Designing an antibody Fv against a Sordariomyceta DRBM domain

The site on this DRBM domain-containing protein from Sordariomyceta poses a problem of mixed chemistry. Leucines lie exposed on its strands among glutamates and arginines, and the adjoining loops add more charges of both signs. A binder has to cover the greasy side chains while leaving the charged ones either a partner or access to water.

Target sequence: MGGFYMAYLESLCRRRGWRDPLYETYRSSSGYTCLVLVNGREYQTDLAYESDGLAQENAAMRAFMVCRNFSVNGAKK

Starting Fv: VH: EVQLVQSGRGLVRPGGSLRLSCAASGFTFSDYYMSWVRQGPGMGLEWVSTITIFGDNTYYVDSVKGRFTISRDNSKDTLFLHMTSLRAEDTAVYYCAKVSLSKDRLGALDSWGQGTLVTVSS VL: DIVMTQSPSTLSASVGDRVTITCRASQSIGKNLAWYQQKPGKAPKLLMYKASNLYTGVPSRFSGSGSGTEFTLTISSLQTDDFATYYCQKNSMRQATFGPGTKVEIK

Predicted complex (target, then binder):
């Protein structure tokens, strides 16, 4: 299971002229969560995951699903 | 050359209000998170607040939640901290700082203002 | 929340001494640790990031090591410019947690 949305998100950011995505992973007793910064906006995992890689992929998926619908300036109608 | 120039000292009574400012130059202000960090007399550093690039998310240390508001004006390259319901324990030097968004030093505070002394006199 | 501790709280040393400062985190933070130097009456300056990388312009006599919960800052040969207070910080985009500081004083 690995990194498809992280790769898609990176590619989207480059096509839009945005900085590469920045990830920060958090560990708790319930597992891993992740924050990703995309074009100045934060996107967060929906729940805790068993690894940092899974948390990153979920955060990337959530960011990608929102961001692919934005215009070049990041606005969504 | 990165510079963060802060407003001058403030003296307020307990329960009073004060607004701090931090003017940025030498970098693209609207590309960075910004933070406030304070240091009480003879004390260590305490993180106070952080604001995201557009100001749509703000974060605070628990002791100031509901009393302090961080804000920014990206058109004027200026960061603010609006403090209300001030208490004696809020007496400190307040520093503004630039939050690095470089992958290798993510979250490090790589540039600091000169500090603003806030005295809450009993 | 993560608690950062440092030891010693104060350290007396002479020019030329090797100095080691320890920082501990209450739970693992990986290598997400920065070190700051602060002189009296001045703002802190970033010294090291990612536990072991020197920030721009920092002399090579400074070095850092560690990961997880235990970290060290070492000054291989103390200079007069190095008498200061040193803070570790768990760094994060959202918030920072500082250690209590280690004051390095002239003996």
């Amino acid at each position: 299971m690995g990194g498809f949305y992280m790769a898609y998100l990176e590619s989207l950011c480059r096509r839009r002229g945005w900085r590469d995505p920045l990830y920060e992973t958090y560990r708790s007793s319930s597992g891993y969560t992740c924050l990703v910064l995309v074009n100045g906006r934060e996107y967060q995992t929906d729940l805790a995951y068993e690894s940092d890689g899974l948390a990153q992929e979920n955060a990337a998926m959530r960011a990608f699903m929102v961001c692919r619908n934005f215009s070049v300036n990041g606005a969504k109608k | 050359e990165v510079q963060l120039v802060q407003s001058g000292r403030g003296l307020v009574r307990p329960g009073g209000s004060l607004r701090l400012s931090c003017a940025a130059s030498g970098f693209t202000f609207s590309d960075y998170y910004m933070s406030w960090v304070r240091q009480g007399p003879g004390m260590g550093l305490e993180w106070v607040s952080t604001i995201t690039i557009f100001g749509d998310n703000t974060y605070y240390v628990d002791s100031v939640k509901g009393r302090f508001t961080i804000s920014r004006d990206n058109s004027k390259d200026t960061l603010f901290l609006h403090m209300t319901s001030l208490r004696a324990e809020d007496t400190a030097v307040y520093y503004c700082a630039k939050v690095s968004l470089s992958k290798d030093r993510l979250g490090a505070l790589d540039s600091w203002g000169q500090g603003t002394l806030v005295t809450v006199s009993s | 929340d993560i608690v950062m501790t440092q030891s010693p709280s104060t350290l007396s040393a002479s020019v030329g001494d090797r100095v080691t400062i320890t920082c501990r985190a209450s739970q693992s933070i990986g290598k997400n640790l920065a070190w700051y130097q602060q002189k009296p009456g001045k703002a802190p300056k970033l010294l090291m990031y990612k536990a072991s990388n020197l920030y721009t312009g920092v002399p090579s006599r400074f070095s850092g090591s560690g990961s997880g919960t235990e970290f060290t800052l070492t000054i291989s040969s103390l200079q007069t410019d190095d008498f200061a207070t040193y803070y570790c910080q768990k760094n994060s985009m959202r918030q920072a947690t500082f250690g209590p500081g280690t004051k390095v004083e002239i003996k």

All structures and binding effects here are computed, so however reasonable they look, they remain unmeasured predictions. Binder residues are marked HC (heavy chain) or LC (light chain) and numbered sequentially along each chain; residues without a chain label belong to the target.

In the starting model, HC Tyr33, HC Thr52 and HC Tyr59 gather around Glu42. HC Ile53 and HC Phe54 cover the loop at Gly40, while HC Asp56 pairs with Arg41 and HC Asp31 with Arg19. CDR-H3 and CDR-L3 lie over Leu22, Glu24, Leu35 and Leu37. Each variant is built on the reference, meaning the best design so far, and is compared with it.

Swapping LC serine 92 to tyrosine and LC arginine 94 to phenylalanine, both in CDR-L3, gives a variant that is predicted to bind far worse. In the reference, LC Ser92 hydrogen-bonds to Glu24 and LC Arg94 rests against Leu35. The variant cannot be placed reliably, so its contacts are unknown. The bulky rings may fit poorly on this partly acidic surface, but neither swap can be blamed separately.

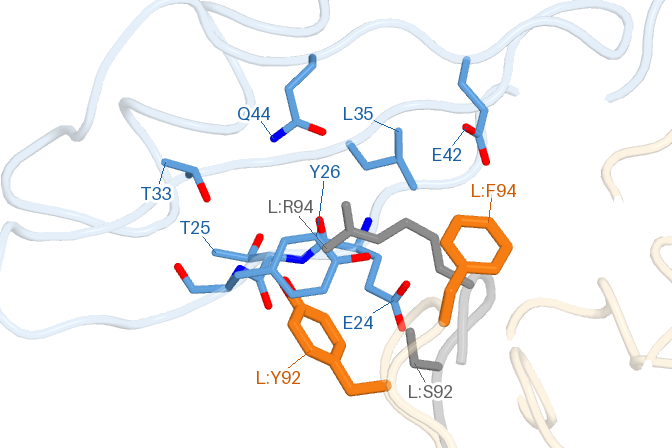
LC serine 92 to tyrosine and LC arginine 94 to phenylalanine, overlaid on the reference pose near Glu24, Leu35 and Glu42, with old side chains gray, new ones orange and target residues blue. Each close-up shows one of several predicted models, with close polar atoms joined by dashes; the discussion ignores those that don't recur across predictions.

With LC asparagine 53 to serine in CDR-L2 and LC asparagine 91 to threonine in CDR-L3, predicted affinity is higher. LC position 53 makes no lasting contact with the target in either form, and LC Thr91 gives up the asparagine's faint touch on Glu24. The contacts do not explain the gain or show which swap supplies it. Both are carried into the new reference.

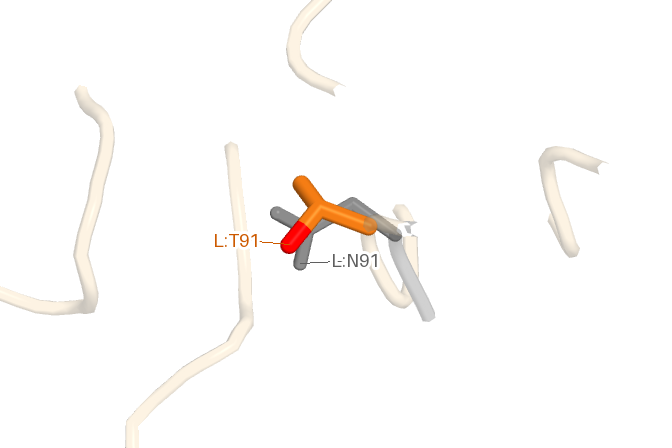
LC asparagine 91 to threonine, with no target residue near enough to be drawn.

The variant with HC isoleucine 53 to proline, in CDR-H2, is predicted to bind better and becomes the reference. Proline sits against Gly40 just as isoleucine does, and the differences appear elsewhere. HC Asn57 gains a hydrogen bond to Glu42, LC Arg94 forms a salt bridge with the same glutamate, and HC Leu101 reaches Leu22. Because proline restricts the backbone, it may hold the loop in a shape that seats the surrounding residues more snugly.

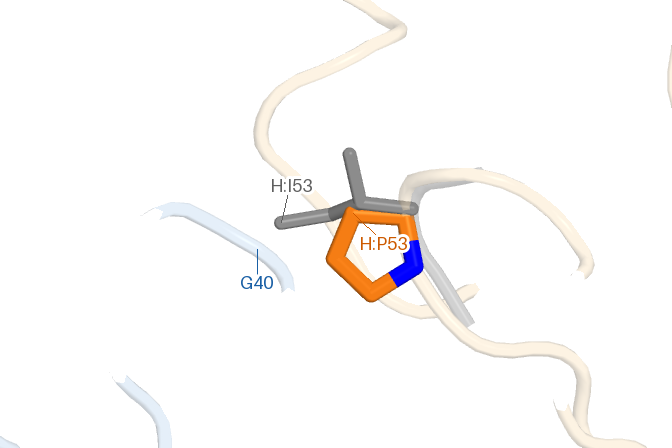
HC isoleucine 53 to proline, beside Gly40.

Predicted affinity is lower when the swap is HC tyrosine 59 to aspartate. The tyrosine lies against Glu42 and hydrogen-bonds to it, whereas the short aspartate keeps no regular contact. The light chain also loosens: LC Met93 leaves Leu37, and LC Arg94 loses both Leu35 and a hydrogen bond it makes to Gln44 in the reference. The ring probably supports this part of the interface, and an acid is a poor replacement for a donor facing a glutamate.

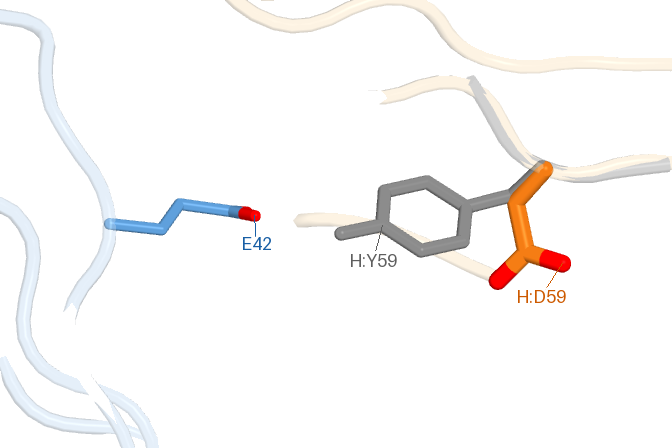
HC tyrosine 59 to aspartate, with Glu42.

A variant combining HC phenylalanine 54 to asparagine with HC asparagine 57 to aspartate is predicted to bind worse. HC Asn54 still lies against Gly40 and Arg41, and it adds hydrogen bonding to the Gly40 backbone. HC Asp57, however, replaces a hydrogen bond to Glu42 with a nearby negative charge. At Leu37, HC Pro53 gains contact and LC Met93 loses it. Repulsion from Glu42 is a likely cost, though removing the phenyl ring may matter too.

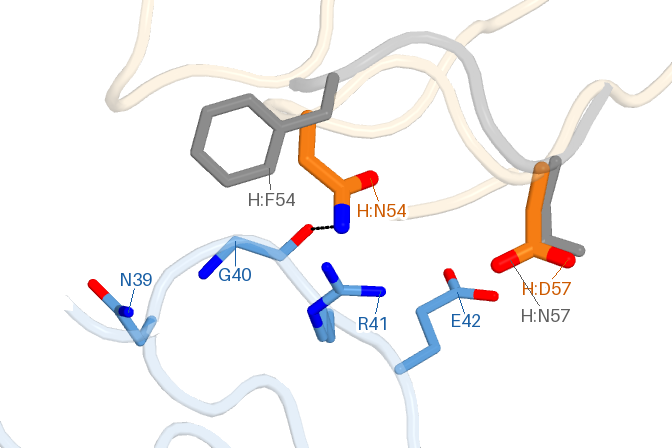
HC phenylalanine 54 to asparagine and HC asparagine 57 to aspartate, along Asn39, Gly40, Arg41 and Glu42.

In CDR-H3, HC lysine 103 to aspartate lowers predicted affinity. The reference lysine uses its whole length, laying its hydrocarbon stem on Leu22 and pairing its charged tip with Asp20. Aspartate only grazes Leu22 and carries the same charge as Asp20. The loss plausibly reflects both the shorter reach and the reversed charge.

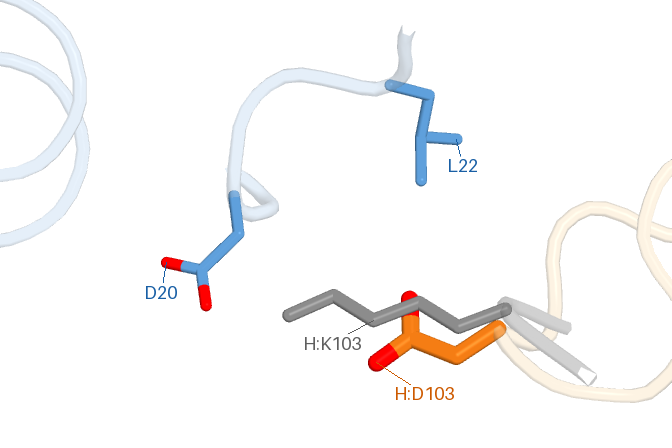
HC lysine 103 to aspartate, near Asp20 and Leu22.

LC arginine 94 to aspartate produces a large drop in predicted affinity. In the reference, the arginine covers Leu35, forms a salt bridge with Glu42 and hydrogen-bonds to Gln44. No dependable pose emerges for the variant. A short acid would be expected to cover the leucine poorly and to repel Glu42, and this swap on its own shows how sensitive the position is.

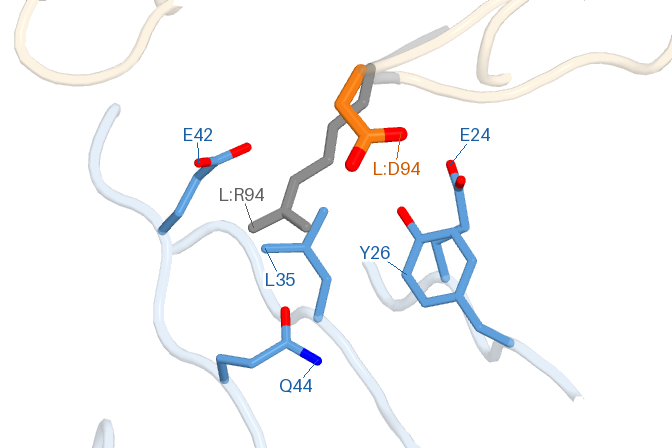
LC arginine 94 to aspartate, overlaid on the reference pose with Glu24, Leu35, Glu42 and Gln44.

With HC tyrosine 33 to phenylalanine, in CDR-H1, the Fv is predicted to bind far worse. The tyrosine packs against Leu37 and Glu42 and hydrogen-bonds to the glutamate. Phenylalanine lacks only the hydroxyl, yet the modelled Fv adopts a different pose, with the ring against Tyr26. This suggests that the hydroxyl helps fix where the binder sits on the sheet.

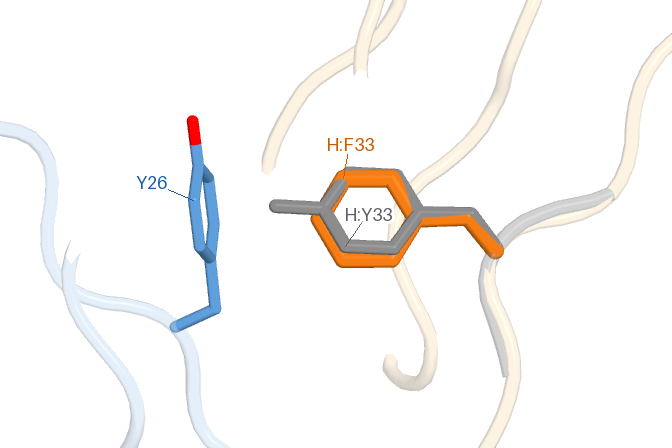
HC tyrosine 33 to phenylalanine near Tyr26, with the reference binder overlaid on the variant's pose.

The variant carrying HC leucine 101 to histidine is predicted to bind worse. The leucine in CDR-H3 spans Leu22 and Leu37, a good match of nonpolar surfaces. Histidine keeps Leu22 but leaves Leu37, instead lying against Arg19 and hydrogen-bonding to it. A polar ring seems to suit this spot less well, perhaps because a bond to an arginine that water can already satisfy adds little.

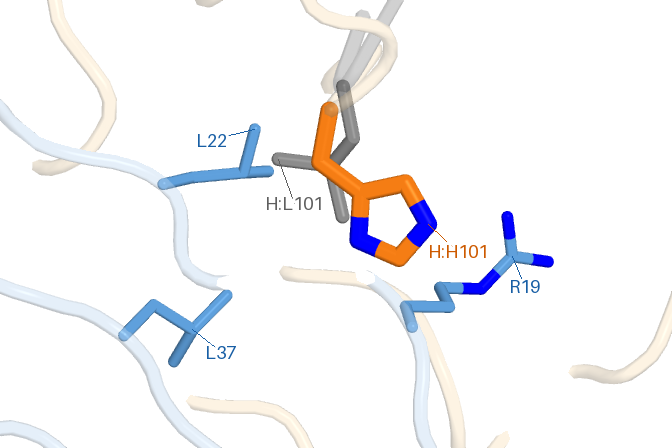
HC leucine 101 to histidine, among Arg19, Leu22 and Leu37.

Predicted affinity is much lower for HC asparagine 57 to threonine together with LC arginine 94 to leucine. The threonine only brushes Glu42, without the asparagine's hydrogen bond. The leucine retains contact with Leu35 but cannot replace the arginine's bonds to Glu42 and Gln44, and neighbouring LC Met93 comes off Leu35. Both swaps take a partner away from Glu42, which may explain the size of the loss, although their shares are unknown.

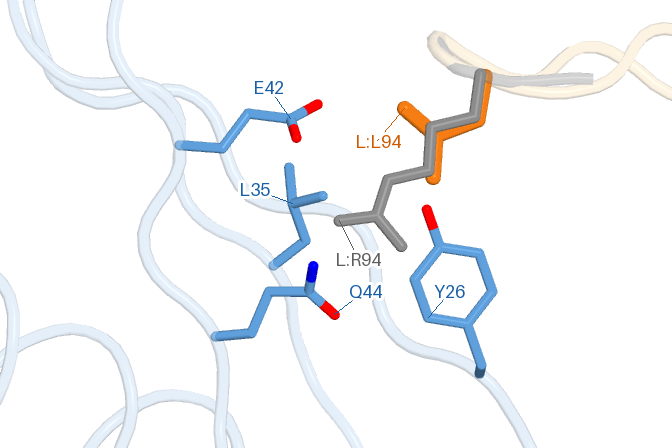
LC arginine 94 to leucine, with Tyr26, Leu35, Glu42 and Gln44.

Pairing HC aspartate 56 to asparagine with LC methionine 93 to leucine gives a variant predicted to bind much worse. The neutral amide loses the salt bridge to Arg41 and only skims Gly40, and HC Asn57 no longer bonds to Glu42. The reference methionine stretches across Leu22, Leu35 and Leu37. The branched leucine keeps the backbone hydrogen bond to Glu24 and packs against Glu24 and Leu35, but misses Leu22 and Leu37. The lost charge, the lost nonpolar cover or both could be responsible.

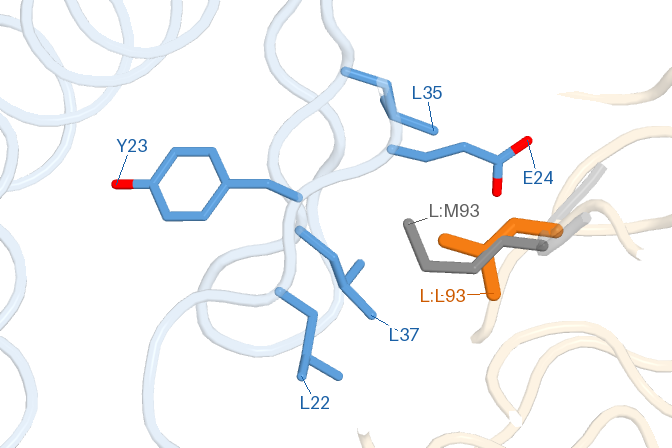
LC methionine 93 to leucine, with Leu22, Glu24, Leu35 and Leu37.

On its own, HC aspartate 56 to threonine leaves predicted affinity far lower. Threonine makes only glancing contact with Arg41, and the HC Asn57 hydrogen bond to Glu42 again disappears. Since both neutral replacements show this pattern, the salt bridge probably helps hold CDR-H2 where the next residue can reach its own partner.

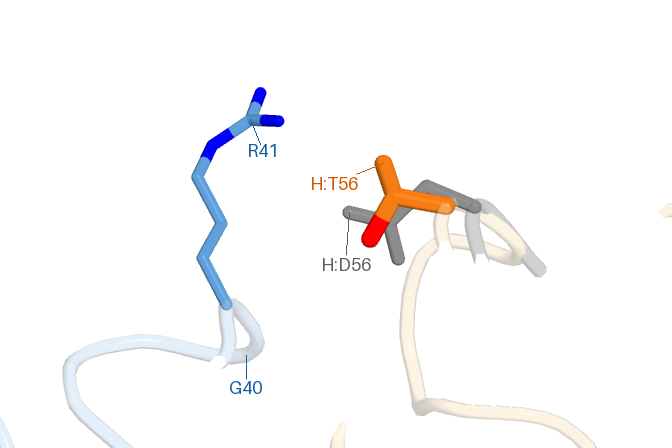
HC aspartate 56 to threonine, beside Gly40 and Arg41.

The swap of HC tyrosine 33 to valine is predicted to make binding much worse. The variant has no trustworthy pose from which to read contacts. Valine is nonpolar, but it is presumably too short to span Leu37 and Glu42 as tyrosine does, and its side chain offers the glutamate no hydrogen bond.

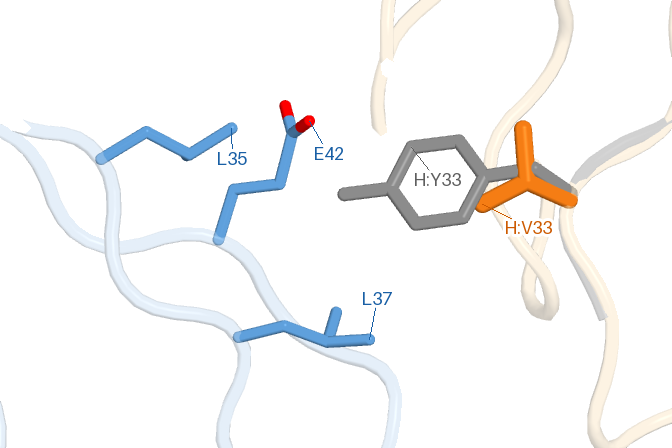
HC tyrosine 33 to valine, overlaid on the reference pose with Leu35, Leu37 and Glu42.

For HC tyrosine 33 to arginine, predicted affinity falls steeply. The arginine lies against Glu42 and forms a salt bridge with it, but lacks the tyrosine's contact with Leu37. HC Leu101 also loses Leu37, and HC Asn57 merely touches Glu42 instead of hydrogen-bonding to it. Taken with phenylalanine and valine, this suggests that the position needs a ring and a polar tip together, and that an opposite charge is no substitute.

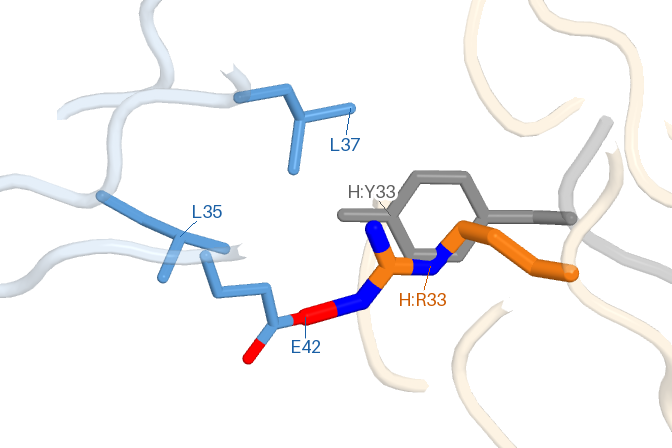
HC tyrosine 33 to arginine, with Leu35, Leu37 and Glu42.

A variant with HC phenylalanine 54 to serine and HC leucine 101 to tyrosine is predicted to bind far worse. The serine hydrogen-bonds to the Gly40 backbone but gives up the phenyl ring's contact with Arg41. The tyrosine keeps Leu22 and Leu37, reaches Arg19 and bonds to the Asp20 backbone. Elsewhere, HC Asp31 meets Arg19, HC Pro53 meets Leu37 and HC Leu106 meets Glu24, while HC Asn57 loses its bond to Glu42 and LC Met93 leaves Leu37. The added contacts apparently do not repay those displaced, and the effects of the swaps cannot be separated.

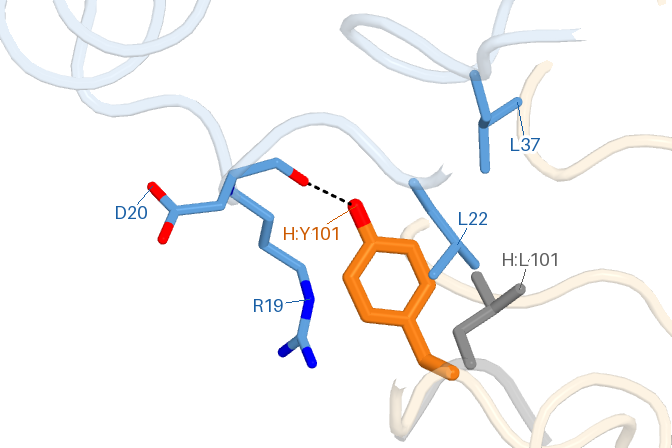
HC leucine 101 to tyrosine, among Arg19, Asp20, Leu22 and Leu37.

The best design overall carries HC isoleucine 53 to proline, LC asparagine 53 to serine and LC asparagine 91 to threonine. It is predicted to bind far better than the starting Fv, and its modelled interface is of moderate confidence.

Final Fv: VH: EVQLVQSGRGLVRPGGSLRLSCAASGFTFSDYYMSWVRQGPGMGLEWVSTITPFGDNTYYVDSVKGRFTISRDNSKDTLFLHMTSLRAEDTAVYYCAKVSLSKDRLGALDSWGQGTLVTVSS VL: DIVMTQSPSTLSASVGDRVTITCRASQSIGKNLAWYQQKPGKAPKLLMYKASSLYTGVPSRFSGSGSGTEFTLTISSLQTDDFATYYCQKTSMRQATFGPGTKVEIK

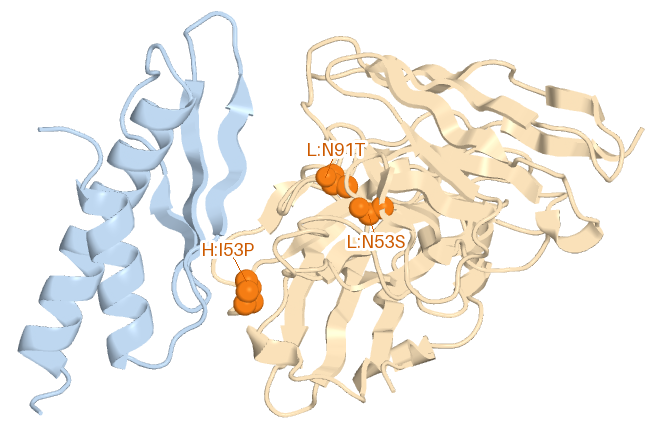
The whole final complex, with the target pale blue, the binder pale orange and the side chains that differ from the start shown as orange spheres.

For this target, the predictions favor surrounding Glu42 with hydrogen-bond donors: tyrosines at HC 33 and HC 59, asparagine at HC 57, and arginine at LC 94, which also reaches Leu35 and Gln44. They favor an acid at HC 56 for Arg41 and a long basic side chain at HC 103 for Asp20 and Leu22. Leucine at HC 101 suits the exposed leucines, and proline at HC 53 suits the loop beside Gly40. Methionine at LC 93, phenylalanine at HC 54 and serine at LC 92 also seem worth keeping, though they are changed only in combination with other swaps. The predictions argue against placing acids near Glu42 or Asp20, neutralizing the partner of Arg41, altering the tyrosine at HC 33 even slightly, and trading nonpolar cover for extra polar contacts.